# Reading an antibody interface on IgLON5

The surface this antibody covers lies across several strands and the adjoining loops of an Ig-like C2-type domain from human IgLON family member 5. One side is rich in glutamates, while the other mixes hydrophobic side chains with small polar ones.

The target sequence is: PARIVNISSPVTVNEGGNVNLLCLAVGRPEPTVTWRQLRDGFTSEGEILEISDIQRGQAGEYECVTHNGVNSAPDSRRVLVTVNYP

The binder is an antibody Fv, which starts as: VH: QVQLQESGPGLVKPSQTLSLTCTVSAYSITSRDYWNWIRQHPGKGLEWIGYIYYRGRTYYNPSLKSRVTISRDTSKNQFSLKLSSVTAADTAVYYCARLERLKRELSWGQGTTLTVSS VL: DIQMTQSPSSLSASVGDRVTITCRASQNVLFLLAWYQQKPGKVPKPLIYSASNLASGVPSRFSGSGSGTDFTLTISSLQPEDVATYFCHQSLKRPWTFGAGTKLELK

A model of the two together, with the target as the first chain:
Amino acid sequence: PARIVNISSPVTVNEGGNVNLLCLAVGRPEPTVTWRQLRDGFTSEGEILEISDIQRGQAGEYECVTHNGVNSAPDSRRVLVTVNYP
Amino acid sequence: QVQLQESGPGLVKPSQTLSLTCTVSAYSITSRDYWNWIRQHPGKGLEWIGYIYYRGRTYYNPSLKSRVTISRDTSKNQFSLKLSSVTAADTAVYYCARLERLKRELSWGQGTTLTVSS
Amino acid sequence: DIQMTQSPSSLSASVGDRVTITCRASQNVLFLLAWYQQKPGKVPKPLIYSASNLASGVPSRFSGSGSGTDFTLTISSLQPEDVATYFCHQSLKRPWTFGAGTKLELK
């Protein structure tokens, strides 16, 4: 089964900055890693989520979802992204 | 031990499309790793061209993205580079390379020299 | 884009010397920094992955350190076969980028 072994801590960034979130997972079969924002349908494939020029509306929880097809019980964890603005 | 071998023409005329193929052995390109093209200009550094991810999604260096297509043929365990509208500036050694997803370590192919000349 | 600045661009050293090469990233790349060795006429060979881990088959005289933006490759006692150009590479933010290289020669 898929298991997350390394994931970014919550981040705080000023509006207009860049965010990179890392999520590493292991398992057999080798898992896929997808990042998503829970309420917007946003997704990004791969271990690293890149957000350039982040806007205040992109703040919130992002979820790393790992899946390898084993009994449909994927491992997932959430990372809070806080955006500071004047 | 993954092995990568580039193949394609050594010489291409300006304005033509370069087409290279990387044949991968001892490891499947459907793995969760990143399958890259990288080039090295004469006397200069290395430039990442782009990669194809295991389900076929591609990402390209913005400096080249209008001219680059990376594709794959999973039945042959191959991935390919097309670079359109070449000029002398595209003369380089072209490498295919696997980035292992956990270590973030590149395994390099043998390299193939492309010369763009009239 | 993350610029990778290597220092020095070239150096000469004697067998037995301790050699230090640095790589500075213009933005934080976490630990996603690797070092490669390229001998004349050859393809690059992995030396260090994830900033500080020795790649398979690499002699223990090589070591890597650093995180974030400042990284160092060290050869504890230079050997004649270490004549090469050394590159750092970041794989955090696309486009992935390499340093311009450090050419190491024997005195």

Residues are numbered sequentially along each chain, without a standard antibody scheme. Every structure and binding effect here is computed, not measured.

In the starting model, the heavy chain faces the target's acidic E30, E45 and E47 and reaches across to its L24. The light chain covers the target's N20, L22, I48 and E50. Each trial mutates the running best, initially the starting design, and is compared with it.

## Around the acidic patch

Do heavy-chain D to Y at position 33, heavy-chain K to I at position 103 and light-chain K to P at position 93 together leave affinity intact? Yes, predicted affinity is about the same. In CDR-H1, D33 sits near the like charge of target E30, and tyrosine removes that pairing without making a steady contact. Neither side chain at CDR-H3 position 103 engages the target, and in CDR-L3 the proline, like the lysine, only grazes target N20 and E50. These mutations are not kept.

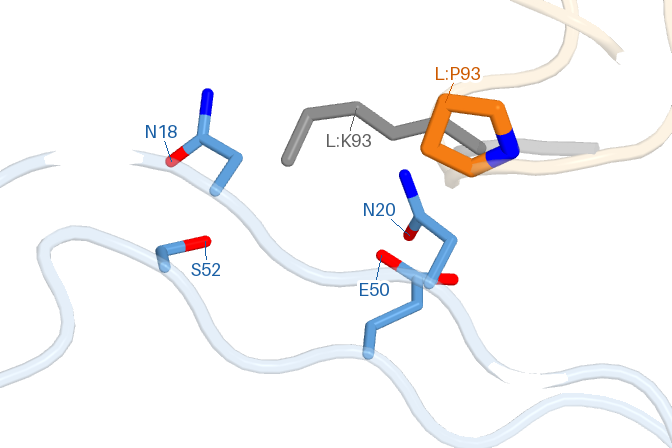
Light-chain K to P at position 93, near target N18, N20, E50 and S52, with the old side chain gray, the new one orange and target residues blue. Only one of the repeated predictions is pictured each time, with dashes for its possible hydrogen bonds; only those that persist from model to model count as bonds in the text.

Is binding lost with heavy-chain R to S at position 32? No, it is predicted to improve. This CDR-H1 arginine lies against target E30 and T32 and hydrogen-bonds to E30 through its backbone, but forms no salt bridge. Serine still touches and hydrogen-bonds to E30. Nearby, heavy-chain Y53 gains a hydrogen bond to target E47 and heavy-chain R55 settles against target E45, so the smaller residue may let its neighbours seat better. This design becomes the running best.

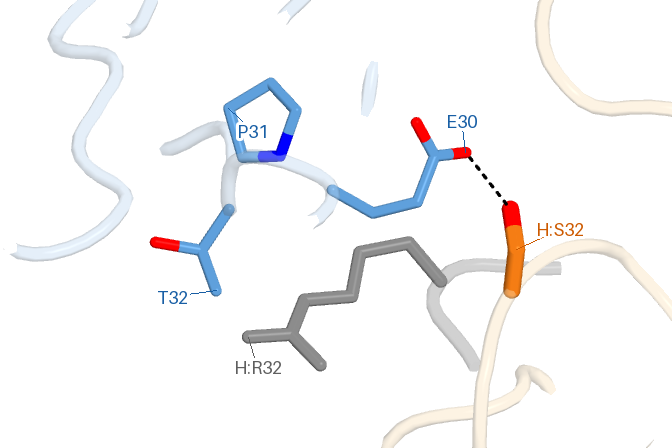
Heavy-chain R to S at position 32, beside target E30, P31 and T32.

Is it true that heavy-chain R to L at position 101 would leave binding unaffected? No, the prediction is that binding would drop. From CDR-H3, R101 forms salt bridges with target E30 and E47 and a hydrogen bond to the backbone of target A25. Leucine can only rest against E47, and heavy-chain Y53 also loses its bond to that residue. Heavy-chain R104 picks up a salt bridge to E47, apparently too little to replace a positive charge placed between the glutamates. R101 stays.

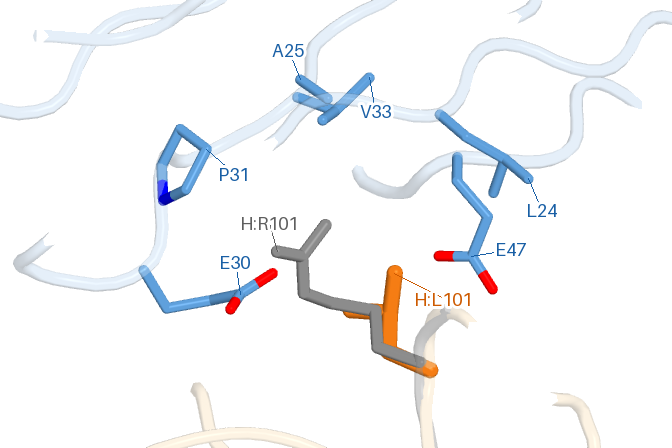
Heavy-chain R to L at position 101, among target L24, A25, E30, P31 and E47.

## CDR-H2 and the light-chain loops

Does affinity survive heavy-chain Y to N at position 54, combined with light-chain F to S at position 31 and L to Q at position 92? No, predicted affinity falls sharply, and the model cannot place the antibody reliably. Beforehand, Y54 in CDR-H2 only brushes target P31 and T32, F31 in CDR-L1 covers target N6, L22 and L24, and L92 in CDR-L3 meets target N20 and I48. Making all of them polar plausibly strips away useful packing, though no single mutation can be blamed. The set is discarded.

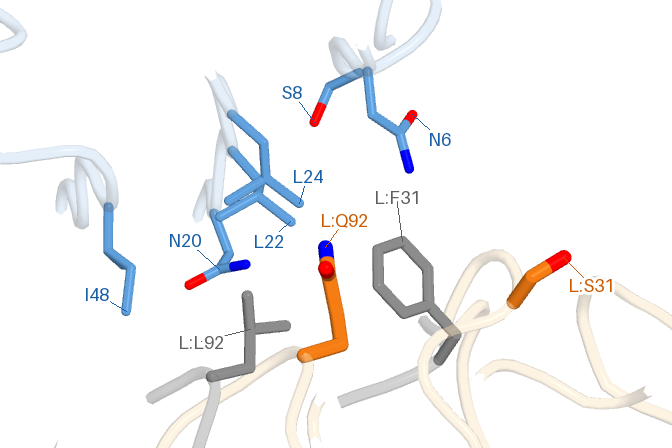
Light-chain L to Q at position 92 and F to S at position 31, with target N6, N20, L22, L24 and I48.

Is binding lost with light-chain L to E at position 30? No, in the model it is preserved. This CDR-L1 leucine leans on target L22, whereas glutamate only skims target S8, N20 and L22. The leucine's contact therefore seems to be worth little. The running best is unchanged.

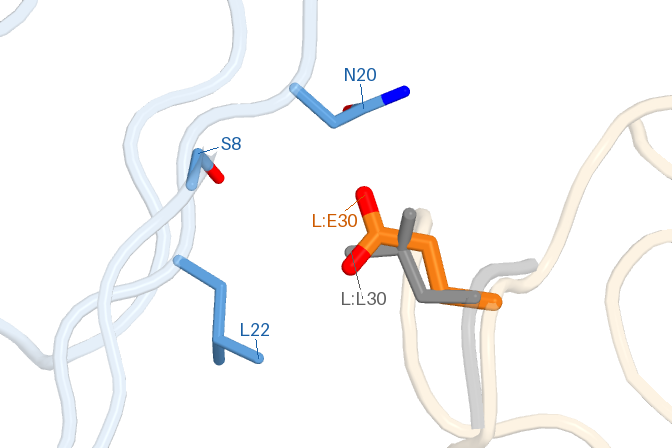
Light-chain L to E at position 30, near target S8, N20 and L22.

Would binding be unaffected by the heavy-chain mutations Y to L at position 53, R to K at position 55 and R to N at position 104? No, computed binding drops steeply. In CDR-H2, Y53 lies over target E45 and G46 and hydrogen-bonds to E47, while leucine keeps only the E45 contact. Lysine at 55 still touches target T32 but loses arginine's salt bridge to E45, despite carrying the same charge. At 104, a faint contact with target I48 disappears. The weakened hold on the glutamates is a likely cause, and the mutations are dropped.

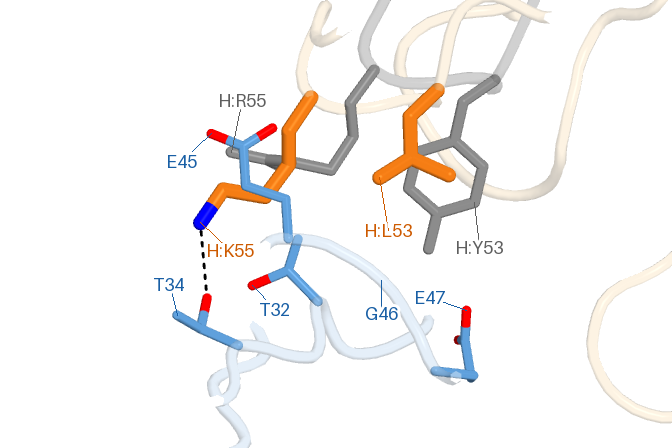
Heavy-chain Y to L at position 53 and R to K at position 55, facing target T32, E45, G46 and E47.

## The strand face beside the glutamates

Do the light-chain mutations L to N at position 30, S to V at position 91 and L to R at position 92 leave affinity intact? Yes, predicted affinity hardly moves. N30 gives up the contact with target L22, and V91 loses serine's slight touch on target I48. R92 leaves I48 to lie along L22, hydrogen-bonding to target S8 and N20. Gains and losses may cancel here, and the running best stands.

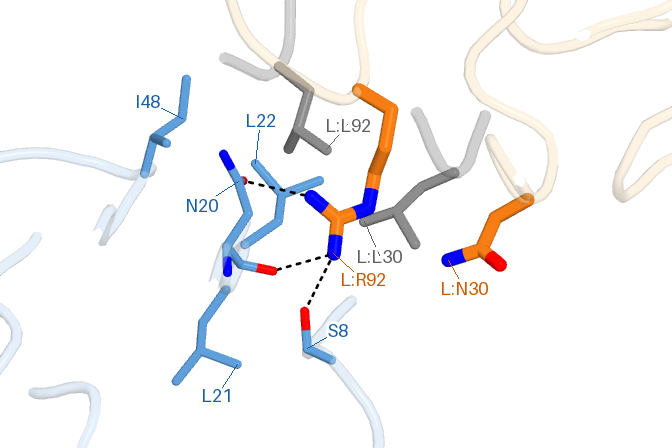
Light-chain L to R at position 92 and L to N at position 30, with target S8, N20, L22 and I48.

Is binding lost with heavy-chain L to Y at position 102, together with light-chain L to E at position 30 and L to F at position 92? No, the model predicts a gain. In CDR-H3, L102 touches only target L24, while tyrosine spreads across V5, L24 and V26, a hydrophobic patch well suited to a broad ring. Light-chain F92 leaves target I48 but stays against N20 and adds a backbone hydrogen bond to it. Light-chain E30 makes no steady contact. Since that glutamate was neutral alone, the rings are the likelier source of the gain. All three mutations enter the running best.

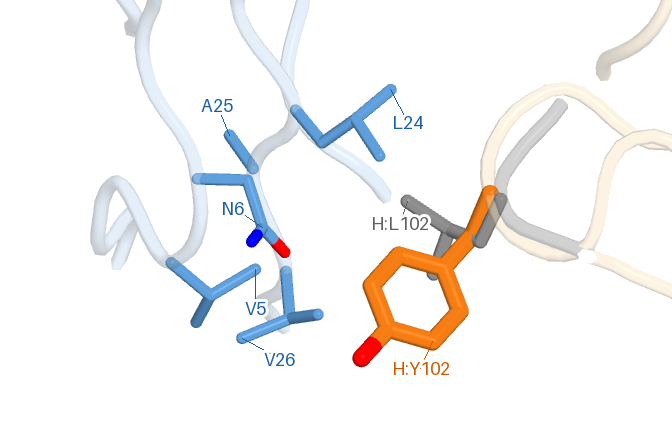
Heavy-chain L to Y at position 102, over target V5, L24 and V26.

Is it true that heavy-chain Y to E at position 34, with light-chain F to Y at position 31 and R to K at position 94, would leave binding unaffected? No, binding is expected to fall a long way. In CDR-H1, Y34 hydrogen-bonds to target E47, and glutamate replaces that bond with a nearby like charge. Light-chain Y31 gains a hydrogen bond to target N6 but loses phenylalanine's contacts with L22 and L24. K94 in CDR-L3 preserves arginine's interactions with target E50, salt bridge included. Suspicion thus falls on positions 34 and 31, and none of the set is kept.

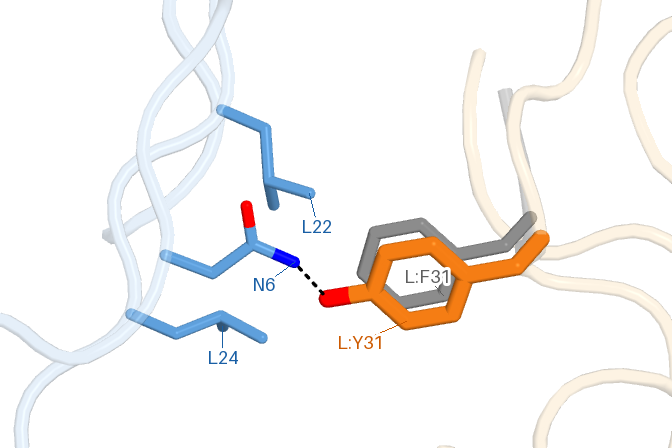
Light-chain F to Y at position 31, beside target N6, L22 and L24.

Does light-chain F to W at position 92 leave affinity intact? Yes, it is intact in the prediction. Tryptophan retains the packing and backbone hydrogen bond at target N20 and extends to L22, while light-chain K93 slips off N20. There seems to be room for a larger ring but no clear reward, so F92 remains.

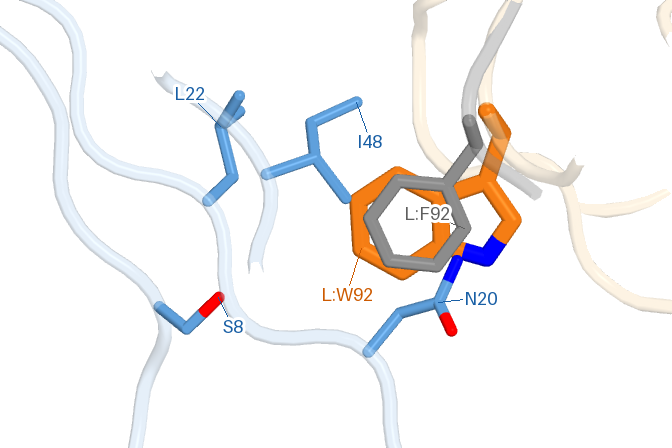
Light-chain F to W at position 92, with target S8, N20, L22 and I48.

Is binding lost by returning light-chain F to L at position 92? Yes, modelled binding declines. Leucine touches target N20 and regains I48, but the backbone hydrogen bond goes, as does light-chain K93's contact with N20. This reversal isolates a benefit of phenylalanine over leucine, perhaps because a flat ring fits the strand surface better. F92 is retained.

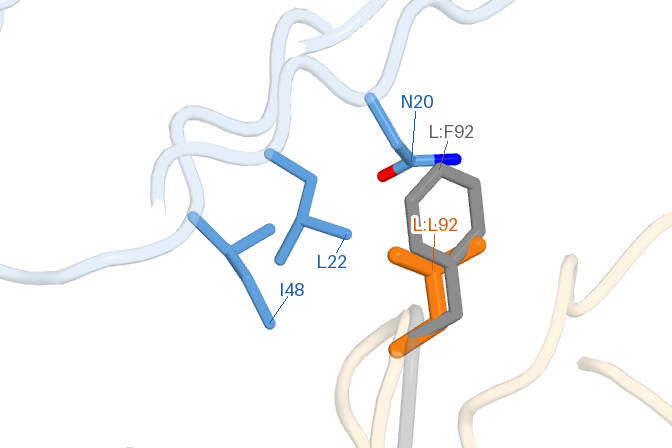
Light-chain F to L at position 92, near target N20, L22 and I48.

## Heavy-chain tyrosines and CDR-L3

Would heavy-chain Y to D at position 54 leave binding unaffected? No, predicted binding drops heavily, and no dependable bound arrangement emerges. The tyrosine's faint contacts with target P31 and T32 do not explain so large an effect. Aspartate may be repelled by the acidic surface, but neutral asparagine here was also part of a design that fared badly, so the ring itself may support the loop's shape. Y54 stays.

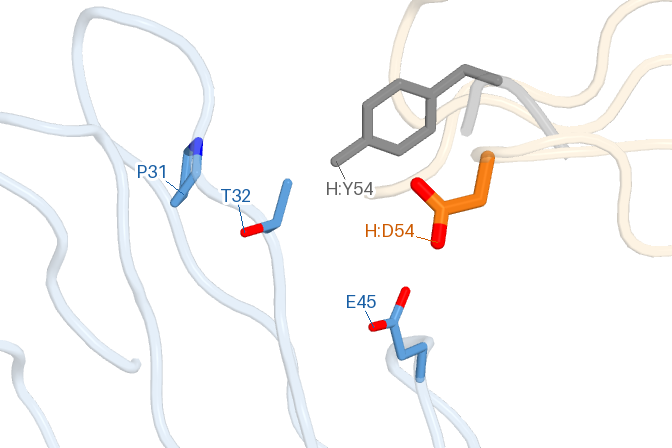
Heavy-chain Y to D at position 54, near target P31, T32 and E45.

Is affinity intact after heavy-chain Y to K at position 34? No, computed affinity plunges, and the model finds no trustworthy placement. Lysine might seem a natural partner for target E47, to which the tyrosine hydrogen-bonds. Yet both charges have now appeared here in much poorer designs, suggesting that the site needs tyrosine's rigid shape and well-placed hydroxyl. The mutation is rejected.

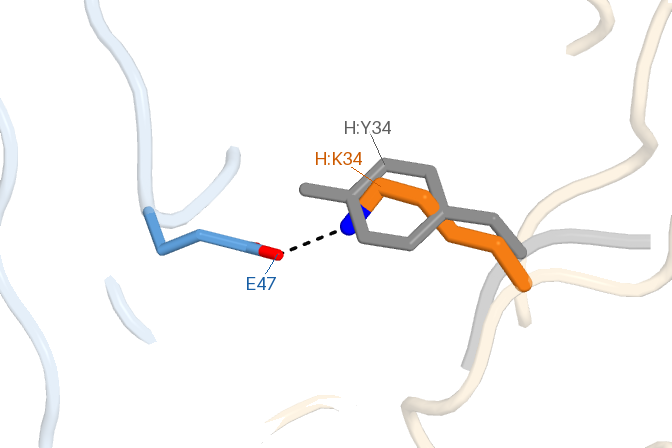
Heavy-chain Y to K at position 34, beside target E47.

Is binding lost with light-chain F to H at position 92? Yes, the predicted decline is large. Histidine makes the same packing and backbone hydrogen bond with target N20, so the contacts do not account for it. Its smaller, more polar ring may cover this surface less well than phenylalanine or tryptophan. The running best keeps F92.

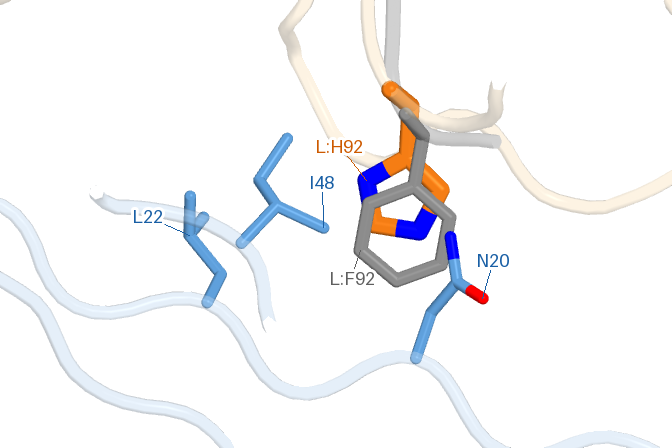
Light-chain F to H at position 92, with target N20, L22 and I48.

Is it true that light-chain K to P at position 93, on its own, would leave binding unaffected? No, binding is predicted to rise. Both residues rest on target N20, but the neighbouring contacts shift. Light-chain F92 now reaches target L21 and L22, and light-chain E30 also meets L22. In exchange, light-chain F31 leaves L22, and light-chain F92 and R94 lose their backbone hydrogen bonds to the target. Proline restricts the backbone and may hold CDR-L3 in a shape that suits F92, which was absent when this mutation appeared in the first trial. This becomes the running best.

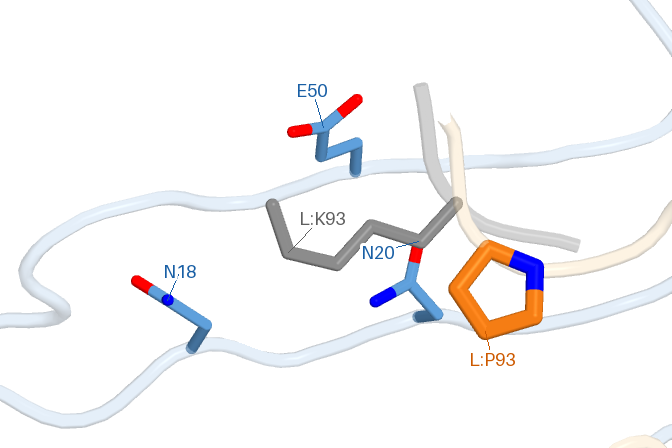
Light-chain K to P at position 93, near target N18, N20 and E50.

Does heavy-chain Y to N at position 53 leave affinity intact? No, modelled affinity falls markedly. Tyrosine covers target E45 and G46 and hydrogen-bonds to E47, whereas asparagine scarcely reaches E45. As with leucine earlier, the replacement seems unable to supply both the broad surface and the distant hydroxyl. Y53 stays.

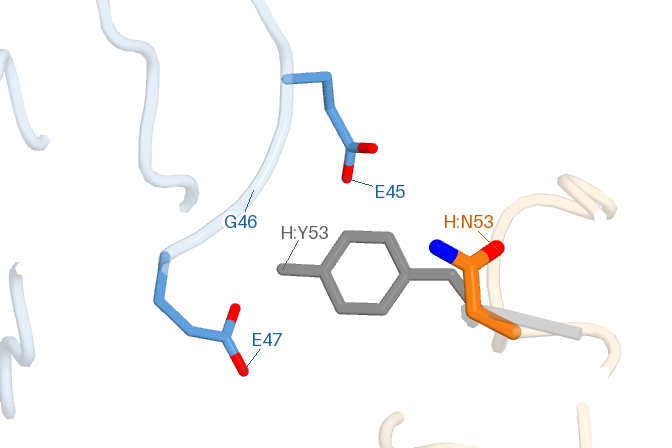
Heavy-chain Y to N at position 53, facing target E45, G46 and E47.

## The whole interface

The best design overall carries heavy-chain S32 and Y102 with light-chain E30, F92 and P93. It is predicted to bind far better than the starting design, and its interface is modelled with confidence.

Its sequence is: VH: QVQLQESGPGLVKPSQTLSLTCTVSAYSITSSDYWNWIRQHPGKGLEWIGYIYYRGRTYYNPSLKSRVTISRDTSKNQFSLKLSSVTAADTAVYYCARLERYKRELSWGQGTTLTVSS VL: DIQMTQSPSSLSASVGDRVTITCRASQNVEFLLAWYQQKPGKVPKPLIYSASNLASGVPSRFSGSGSGTDFTLTISSLQPEDVATYFCHQSFPRPWTFGAGTKLELK

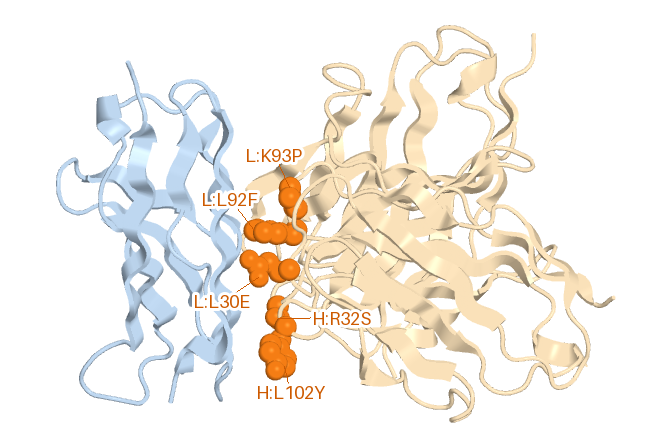
The whole final complex, with the target pale blue, the binder pale orange and the side chains that differ from the start as orange spheres.

On the acidic side, the predictions favor heavy-chain R101 between target E30 and E47, heavy-chain Y34 and Y53 hydrogen-bonding to E47, and a small serine at heavy-chain 32. They also favor keeping heavy-chain Y54, despite its sparse contacts. Heavy-chain R55 and light-chain R94 supply salt bridges to target E45 and E50, though neither is tested alone.

On the strand face, the predictions favor phenylalanine or tryptophan at light-chain 92, over target N20 and L22, with proline following the phenylalanine. Heavy-chain Y102 over target V5, L24 and V26 and light-chain F31 also look suitable, on evidence from combined mutations. Light-chain position 30 appears tolerant.

The changes to avoid are removing the charge at heavy-chain 101, putting histidine or leucine at light-chain 92, and trading the tyrosines at heavy-chain 34, 53 and 54 for small or charged residues. Acidic as this target is, the predictions favor positive charge only where its geometry fits.